Client: The target is cell division protein ZapA from Bacteroidota.

Target sequence: MATTYQEEGKNLKINVFIADEKYAILIPRNEHQSDEEEIIRRSAKRVNDAIRELESVQKGITRVNSLAMVALQLAVNLSKLSAAHQSRENDIEKSLRELEAELGEEVKRINEYISKE

Starting antibody Fv: VH: DVQLQESGPSLVKPSQTLSLTCSVTGDSDSIFVLSWIRKFPGNRLEYMGYVFESFFAFYNPSLKSRISITRDTSKNQYYLDLNSVTTEDTATYYCANGTGYYWGQGTLVTVSA VL: DIVLTQSPATLSVTPGNSVSLSCRASQSVNSYLHWYQQKSHESPRLLIKAASTRMSGIPSRFSGSGSGTDFTLSINSVETEDFGMYFCQQDYQFPATFGGGTKLEIK

Backbone model:
Amino acid sequence: MATTYQEEGKNLKINVFIADEKYAILIPRNEHQSDEEEIIRRSAKRVNDAIRELESVQKGITRVNSLAMVALQLAVNLSKLSAAHQSRENDIEKSLRELEAELGEEVKRINEYISKE
Amino acid sequence: DVQLQESGPSLVKPSQTLSLTCSVTGDSDSIFVLSWIRKFPGNRLEYMGYVFESFFAFYNPSLKSRISITRDTSKNQYYLDLNSVTTEDTATYYCANGTGYYWGQGTLVTVSA
Amino acid sequence: DIVLTQSPATLSVTPGNSVSLSCRASQSVNSYLHWYQQKSHESPRLLIKAASTRMSGIPSRFSGSGSGTDFTLSINSVETEDFGMYFCQQDYQFPATFGGGTKLEIK
């Protein structure tokens, strides 16, 4: 698919196809523009590839049903990723609290030593 | 690119469960549907079923409740289990993606006493 | 299930000649009929998708036609690497089904 480029002031307009429909998407013009465009195009390709494979094994499936199956899978993947991220943040916070407590005990011991002098 | 490879036992006894693995290497994120197909002696091909990603599996009614197709995303592997096999299940087993563009090399499974 | 009947079962041809392979479906599959080649000890290779769409990398001597119940795979000027089995497959109705195959062999 050819990339379509249009200037929109502070934004770049790109066109992508999803499930055989064209969508115009605005991306801010900044140093991250090419990375964001790549992510959007890769994501659209992923959706289209999933639809194509699903419809290749079950032609009786409606476009609505195939989109629903793809959407549910993506939503579940996102929920699992979010849960894993939150669990990792909790582990890091626990480790930091334990380190803070250990450092606090050392400071306390140092202060007690200085006071007896 | 994607490579698919079947593995598992080449000999299974009647009444046992046939268990095969399809390993995916390369761009595994490009596989959304994984199908199992078998080729009997005499060149007859049978579509066994597929799994879409992790949750949706669909099976050929001819295999009814004997078949299970599952996925382990952490290992990039898909599994075929076929219960209560008979000599009629002797075939070369293939895994393929949904479009039929990628196929494994096939593995011959013989069911015999 | 939709039954696909391929004919002939065996087709003997001298390299350089052209051939046509037939696939007939027991009911309409619209254009959801695909052609595979399988050589000895190899995996099936998708040649033609949706009756007439040649896959990337497939030589132009292969072409497909038909719709509904009658489909044809044509090979113009058969080459020695073309010998092997040819299968049609439908995915219009689940489960997908395959034809019994046509063996293309040297005369």

Consultant: The structures here are modelled, and every effect on binding is a prediction rather than a measurement.

Client: I number each chain sequentially, using H: for heavy, L: for light and no prefix for the target. H:T99 rests against R52 and E53. Does the H:T99R mutant bind more tightly or more loosely than the start?

Consultant: Neither; it is predicted to bind about as well. Arginine touches E53 but not R52, while H:G98 gains a backbone hydrogen bond to S56, perhaps an even trade. The starting design remains the template, our best so far.

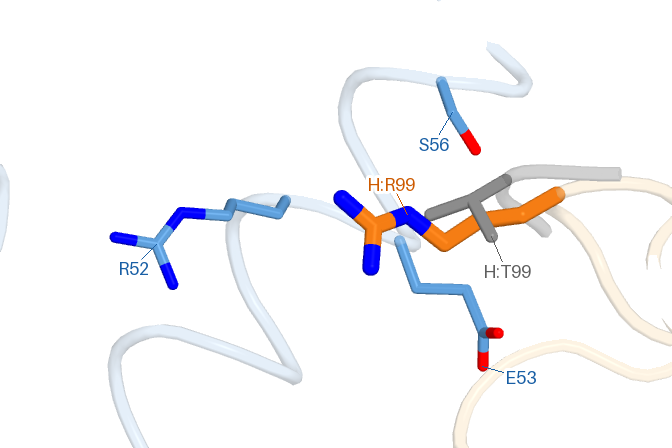
H:T99R, with the old side chain gray, the new one orange, and target residues R52, E53 and S56 blue. Each close-up shows one of several predicted models, with close polar atoms joined by dashes; the discussion ignores those that don't recur across predictions.

Client: H:F32 lies along R46, D49, A50 and E53, and H:F52 contacts A50, L54, M69 and V70. Does binding survive H:F32P with H:F52D intact?

Consultant: No, predicted binding weakens, and no reliable pose emerges. Proline may distort the loop, and aspartate probably suits that nonpolar patch poorly, but their effects cannot be separated.

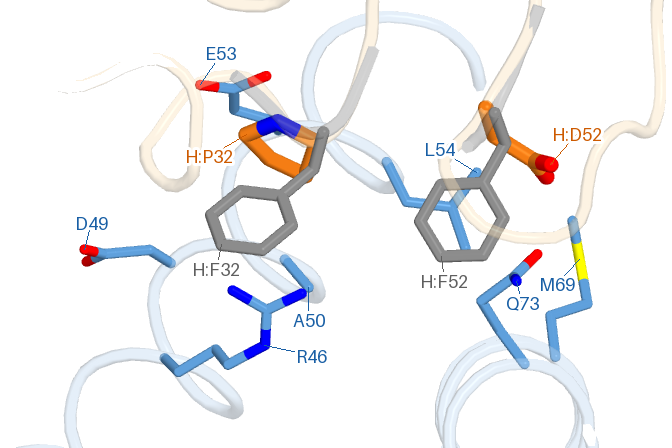
H:F32P and H:F52D laid onto the template's pose, beside R46, A50, E53, L54 and M69.

Client: H:E53 forms a salt bridge with R46 and touches Q73. If we make H:E53L, do we lose affinity?

Consultant: No, we gain predicted affinity, and this becomes the template. Leucine gives up the bridge but contacts V70 as well as Q73. A backbone hydrogen bond to E53 shifts from H:V33 to H:G98. Covering nonpolar V70 seems worth more than the charge pair.

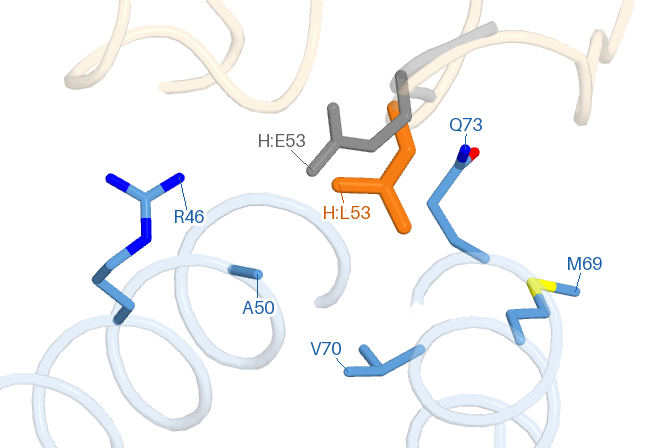
H:E53L beside R46, V70 and Q73.

Client: H:F32 now contacts D49, A50 and E53, and H:L53 meets V70 and Q73. Is binding tighter or looser with H:F32P plus H:L53Q?

Consultant: Far looser, by prediction, with no dependable pose. Losing both the aromatic ring and leucine's nonpolar contact is a plausible cause, though neither mutation is isolated.

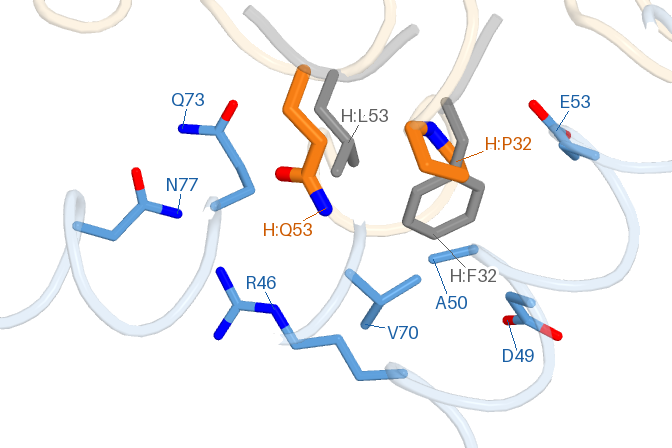
H:F32P and H:L53Q near D49, A50, E53, V70 and Q73.

Client: H:S54 has a backbone hydrogen bond to Q73, and L:Y32 leans on K59. Does binding survive H:S54E with L:Y32D?

Consultant: Yes, and it is predicted to improve, so both join the template. Glutamate adds another hydrogen bond to Q73 and a salt bridge to K80, while aspartate stays against K59. H:D29 and H:V33 gain backbone bonds to R46 and E53, respectively. Acids near lysines may help, but either mutation could be responsible.

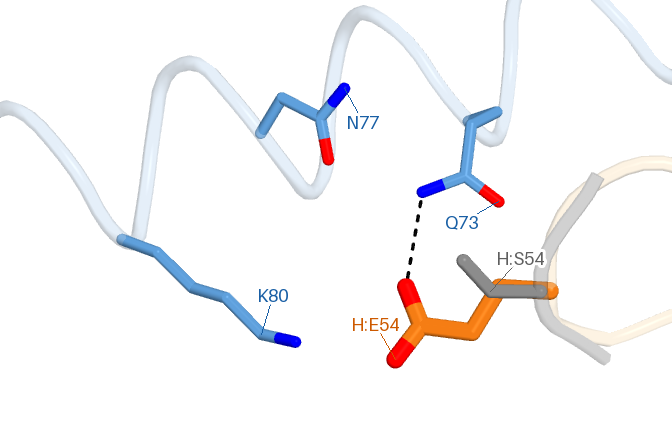
H:S54E with Q73, N77 and K80.

Client: H:E54 now engages Q73 and K80. If we shorten it with H:E54D, do we lose affinity?

Consultant: No, computed affinity is about level, and the template stays. Aspartate keeps the bonds to Q73 without bridging to K80, suggesting that bridge contributes little.

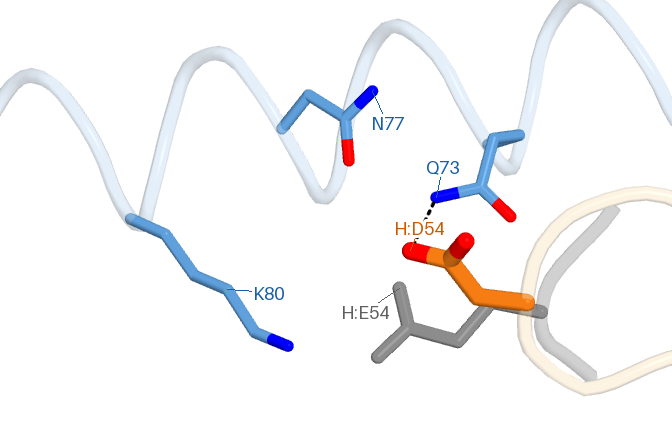
H:E54D with Q73, N77 and K80.

Client: H:F55 sits against Q73 and V76. Does H:F55S bind more tightly or more loosely?

Consultant: Far more loosely, in the prediction. Serine hydrogen-bonds to Q73 but leaves V76, while H:Y50 loses L54 and H:L53 loses V70. A small polar group apparently cannot replace nonpolar bulk here.

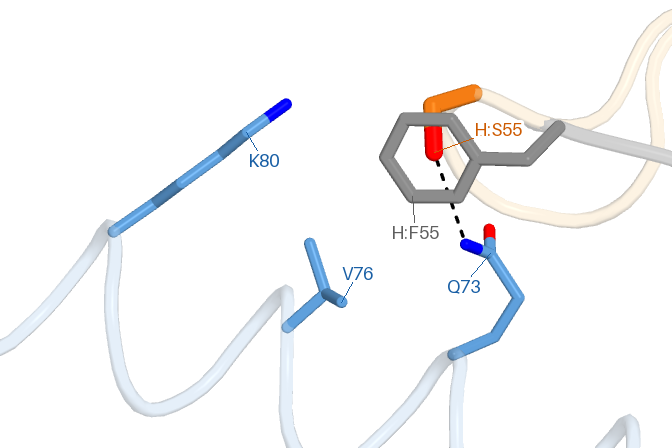
H:F55S near Q73, V76 and K80.

Client: H:D29 has a backbone bond to R46, and H:F52 covers A50, L54, M69 and V70. Does binding survive H:D29F with H:F52L?

Consultant: No, it is expected to weaken greatly. H:F29 touches N77 instead of R46, and H:L52 keeps L54 and M69 but trades A50 and V70 for Q58. Leucine may underfill the ring's place, though H:D29F could also be costly.

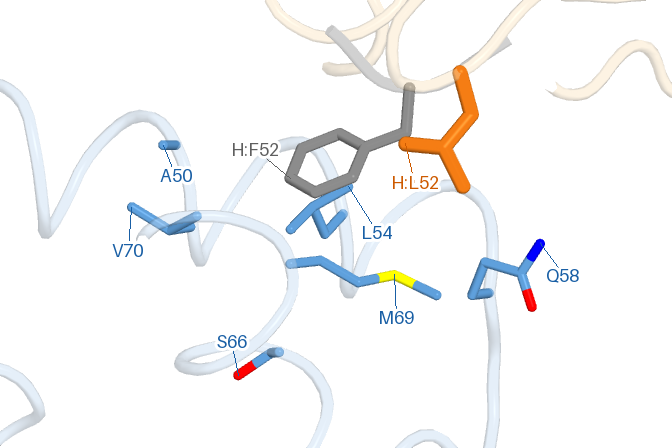
H:F52L among A50, L54, Q58, M69 and V70.

Client: H:F56 rests on M69 and L72, while H:T99 only grazes E53 and S56. If we make H:F56P and H:T99K, do we lose affinity?

Consultant: Yes, predicted affinity falls sharply, and the pose is uncertain. Since arginine is tolerated at H:99, I suspect the proline, which removes a ring and constrains the backbone.

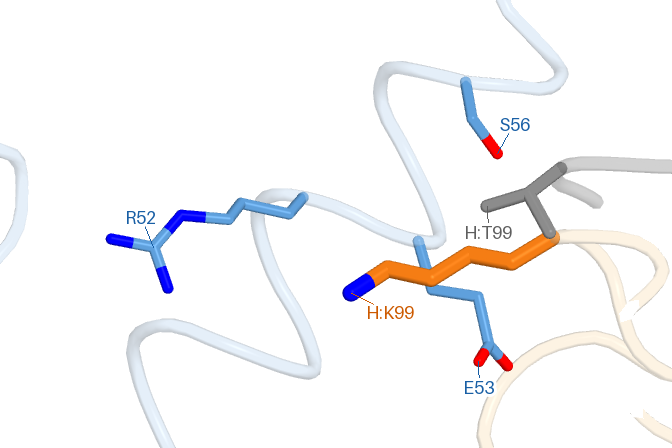
H:T99K beside R52, E53 and S56.

Client: H:F55 contacts Q73 and V76, and L:D91 forms a salt bridge with K59. Is H:F55L with L:D91S tighter or looser?

Consultant: Tighter than the template, as modelled, and both carry forward. Leucine keeps both contacts and adds a backbone hydrogen bond to Q73; serine bonds to K59 backbone to backbone. H:E54 loses its K80 bridge and one Q73 bond. The new backbone bonds may reflect a closer fit, but neither mutation earns sole credit.

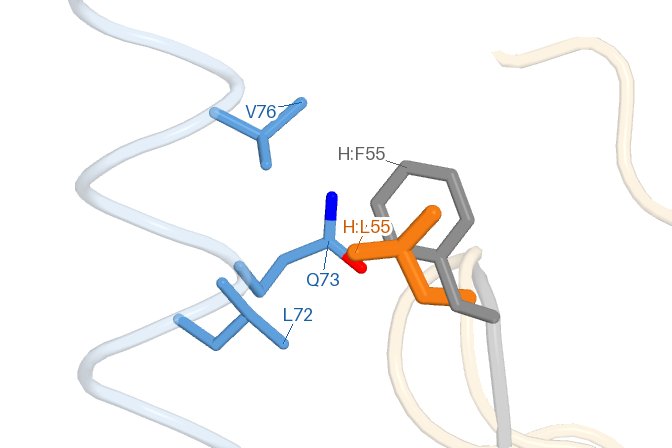
H:F55L with L72, Q73 and V76.

Client: H:F56 lies on M69 and L72. Does binding survive H:F56M intact?

Consultant: No, predicted binding weakens greatly. Methionine touches the same residues, but H:Y50 loses L54 and H:L53 loses V70. The rigid ring may seat its neighbours in a way a flexible chain cannot.

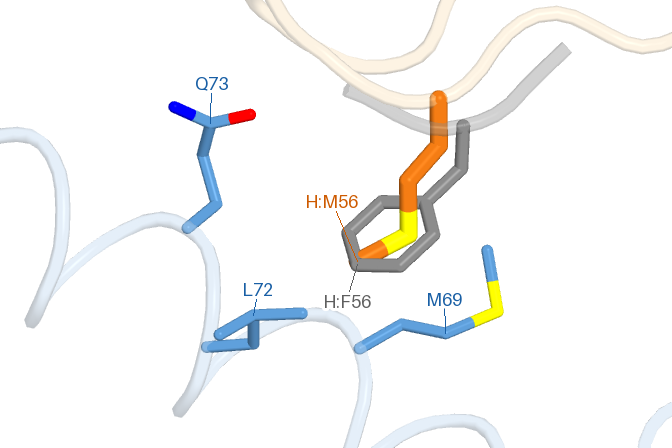
H:F56M beside M69, L72 and Q73.

Client: H:D29 has its backbone bond to R46, and H:L53 touches V70 and Q73. Do H:D29I and H:L53F cost affinity?

Consultant: Yes, computed affinity falls steeply. Isoleucine only brushes R46, and phenylalanine keeps Q73 but loses V70. The ring may be too bulky there, although the lost R46 bond could also matter.

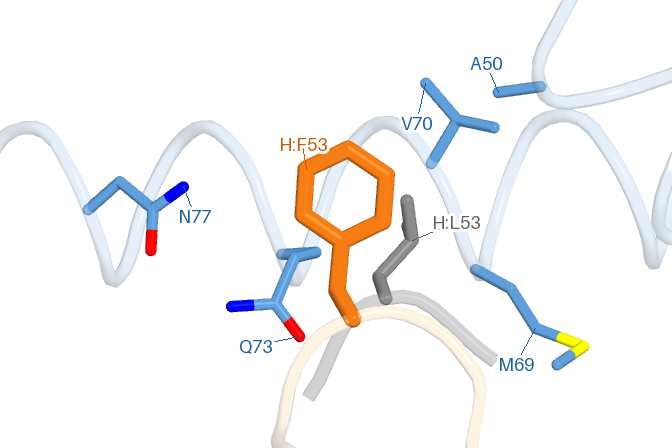
H:L53F near M69, V70, Q73 and N77.

Client: H:L55 sits against Q73 and V76. Does H:L55K bind more tightly or more loosely?

Consultant: Far more loosely, by prediction. Lysine keeps the backbone bond to Q73 but loses the packing and puts a positive charge near K80. Both changes probably hurt.

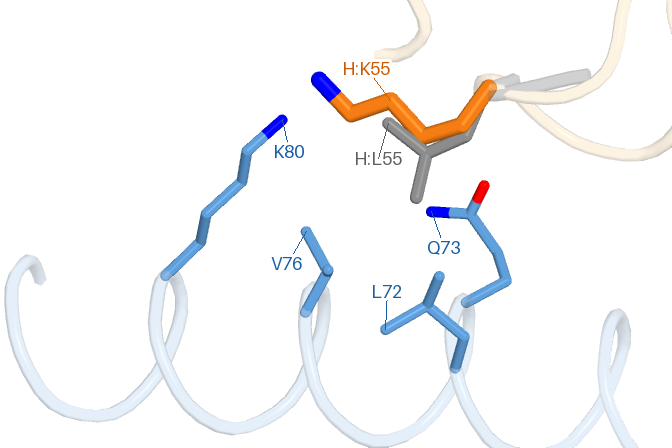
H:L55K with Q73, V76 and K80.

Client: H:S30 hardly reaches E53, while H:F32 spans R46, D49, A50 and E53. Does binding survive H:S30R with H:F32Y?

Consultant: Yes, it is predicted to stay about the same, so the template stands. Arginine also just skims E53, and tyrosine keeps every contact except R46. Retaining the ring probably preserves the fit.

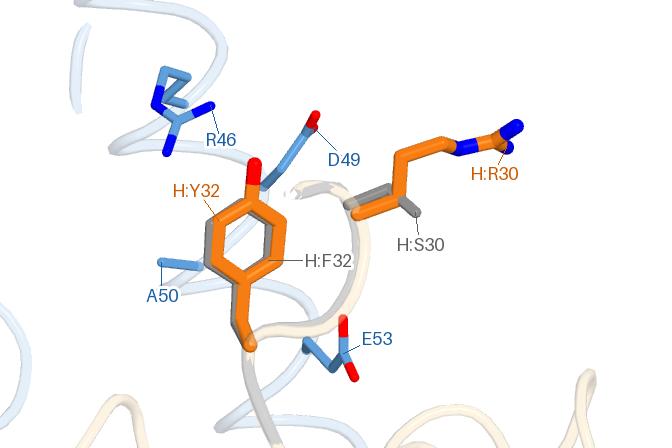
H:S30R and H:F32Y beside R46, D49, A50 and E53.

Client: H:V33 contacts E53 and V57, and H:F56 contacts M69 and L72. If we make H:V33T and H:F56Y, do we lose affinity?

Consultant: Yes, predicted affinity falls. Threonine retains valine's contacts, while tyrosine hydrogen-bonds to the M69 backbone but loses L72. Either new hydroxyl may be costly to bury against nonpolar surface.

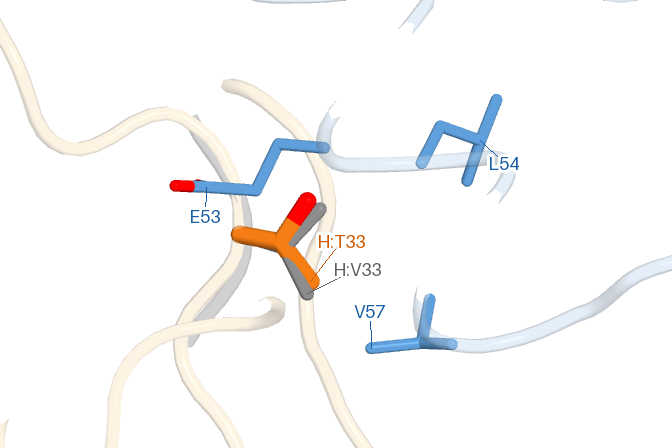
H:V33T near E53, L54 and V57.

Client: H:L55 meets Q73 and V76, next to H:F56 on M69 and L72. Is H:L55Y with H:F56M tighter or looser?

Consultant: Much looser, as modelled. Tyrosine touches V76 and bonds to K80 but leaves Q73. Methionine keeps its partners, yet H:Y50 again loses L54 and H:L53 loses V70. H:F56M alone gives a large predicted loss, so tyrosine's share is unclear.

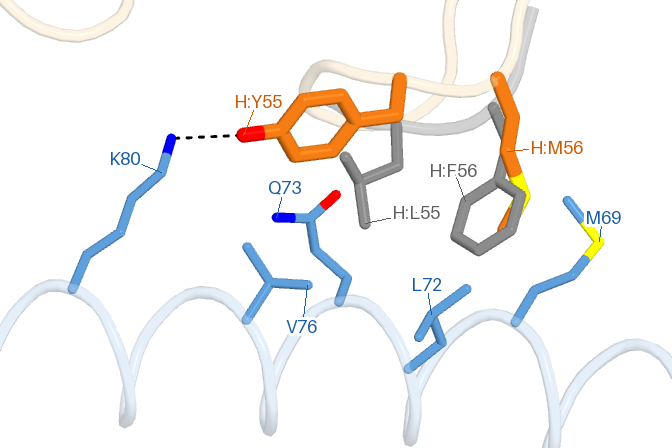
H:L55Y and H:F56M with M69, L72, Q73, V76 and K80.

Client: Which design is best overall?

Consultant: The template carrying H:E53L, H:S54E, H:F55L, L:Y32D and L:D91S, which is predicted to bind far better than the start.

Its sequence: VH: DVQLQESGPSLVKPSQTLSLTCSVTGDSDSIFVLSWIRKFPGNRLEYMGYVFLELFAFYNPSLKSRISITRDTSKNQYYLDLNSVTTEDTATYYCANGTGYYWGQGTLVTVSA VL: DIVLTQSPATLSVTPGNSVSLSCRASQSVNSDLHWYQQKSHESPRLLIKAASTRMSGIPSRFSGSGSGTDFTLSINSVETEDFGMYFCQQSYQFPATFGGGTKLEIK

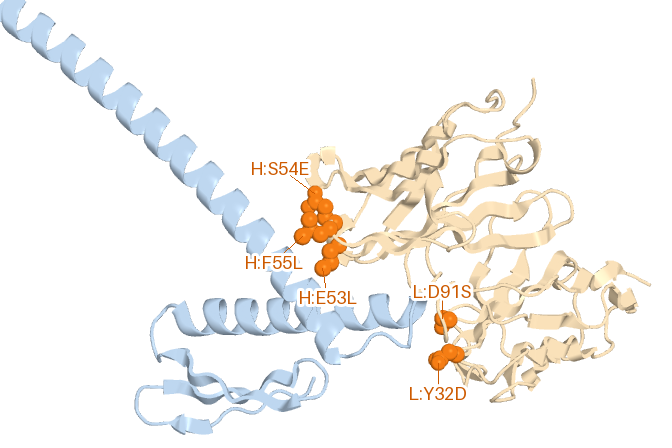
The final complex, with the target pale blue, the binder pale orange and side chains that differ from the start as orange spheres.

Client: What does this target want from a binder?

Consultant: The predictions favor a largely nonpolar CDR-H2 against ZapA's helices: phenylalanine at H:52 over A50, L54, M69 and V70, leucine at H:53 on V70, a hydrophobic residue such as leucine at H:55 on V76, and phenylalanine at H:56 on M69 and L72. Single mutations support the last three positions; H:52 changes only in pairs.

Around that core, they favor an aromatic ring at H:32 and backbone hydrogen bonds to E53, Q73 and K59. Acids at H:54 and L:32 and serine at L:91 are well accepted, though individual salt bridges appear expendable.

They argue against serine or lysine at H:55 and methionine at H:56. Paired mutations also cast doubt on proline at H:32 or H:56, a ring at H:53, and adding hydroxyls at H:33 and H:56 together.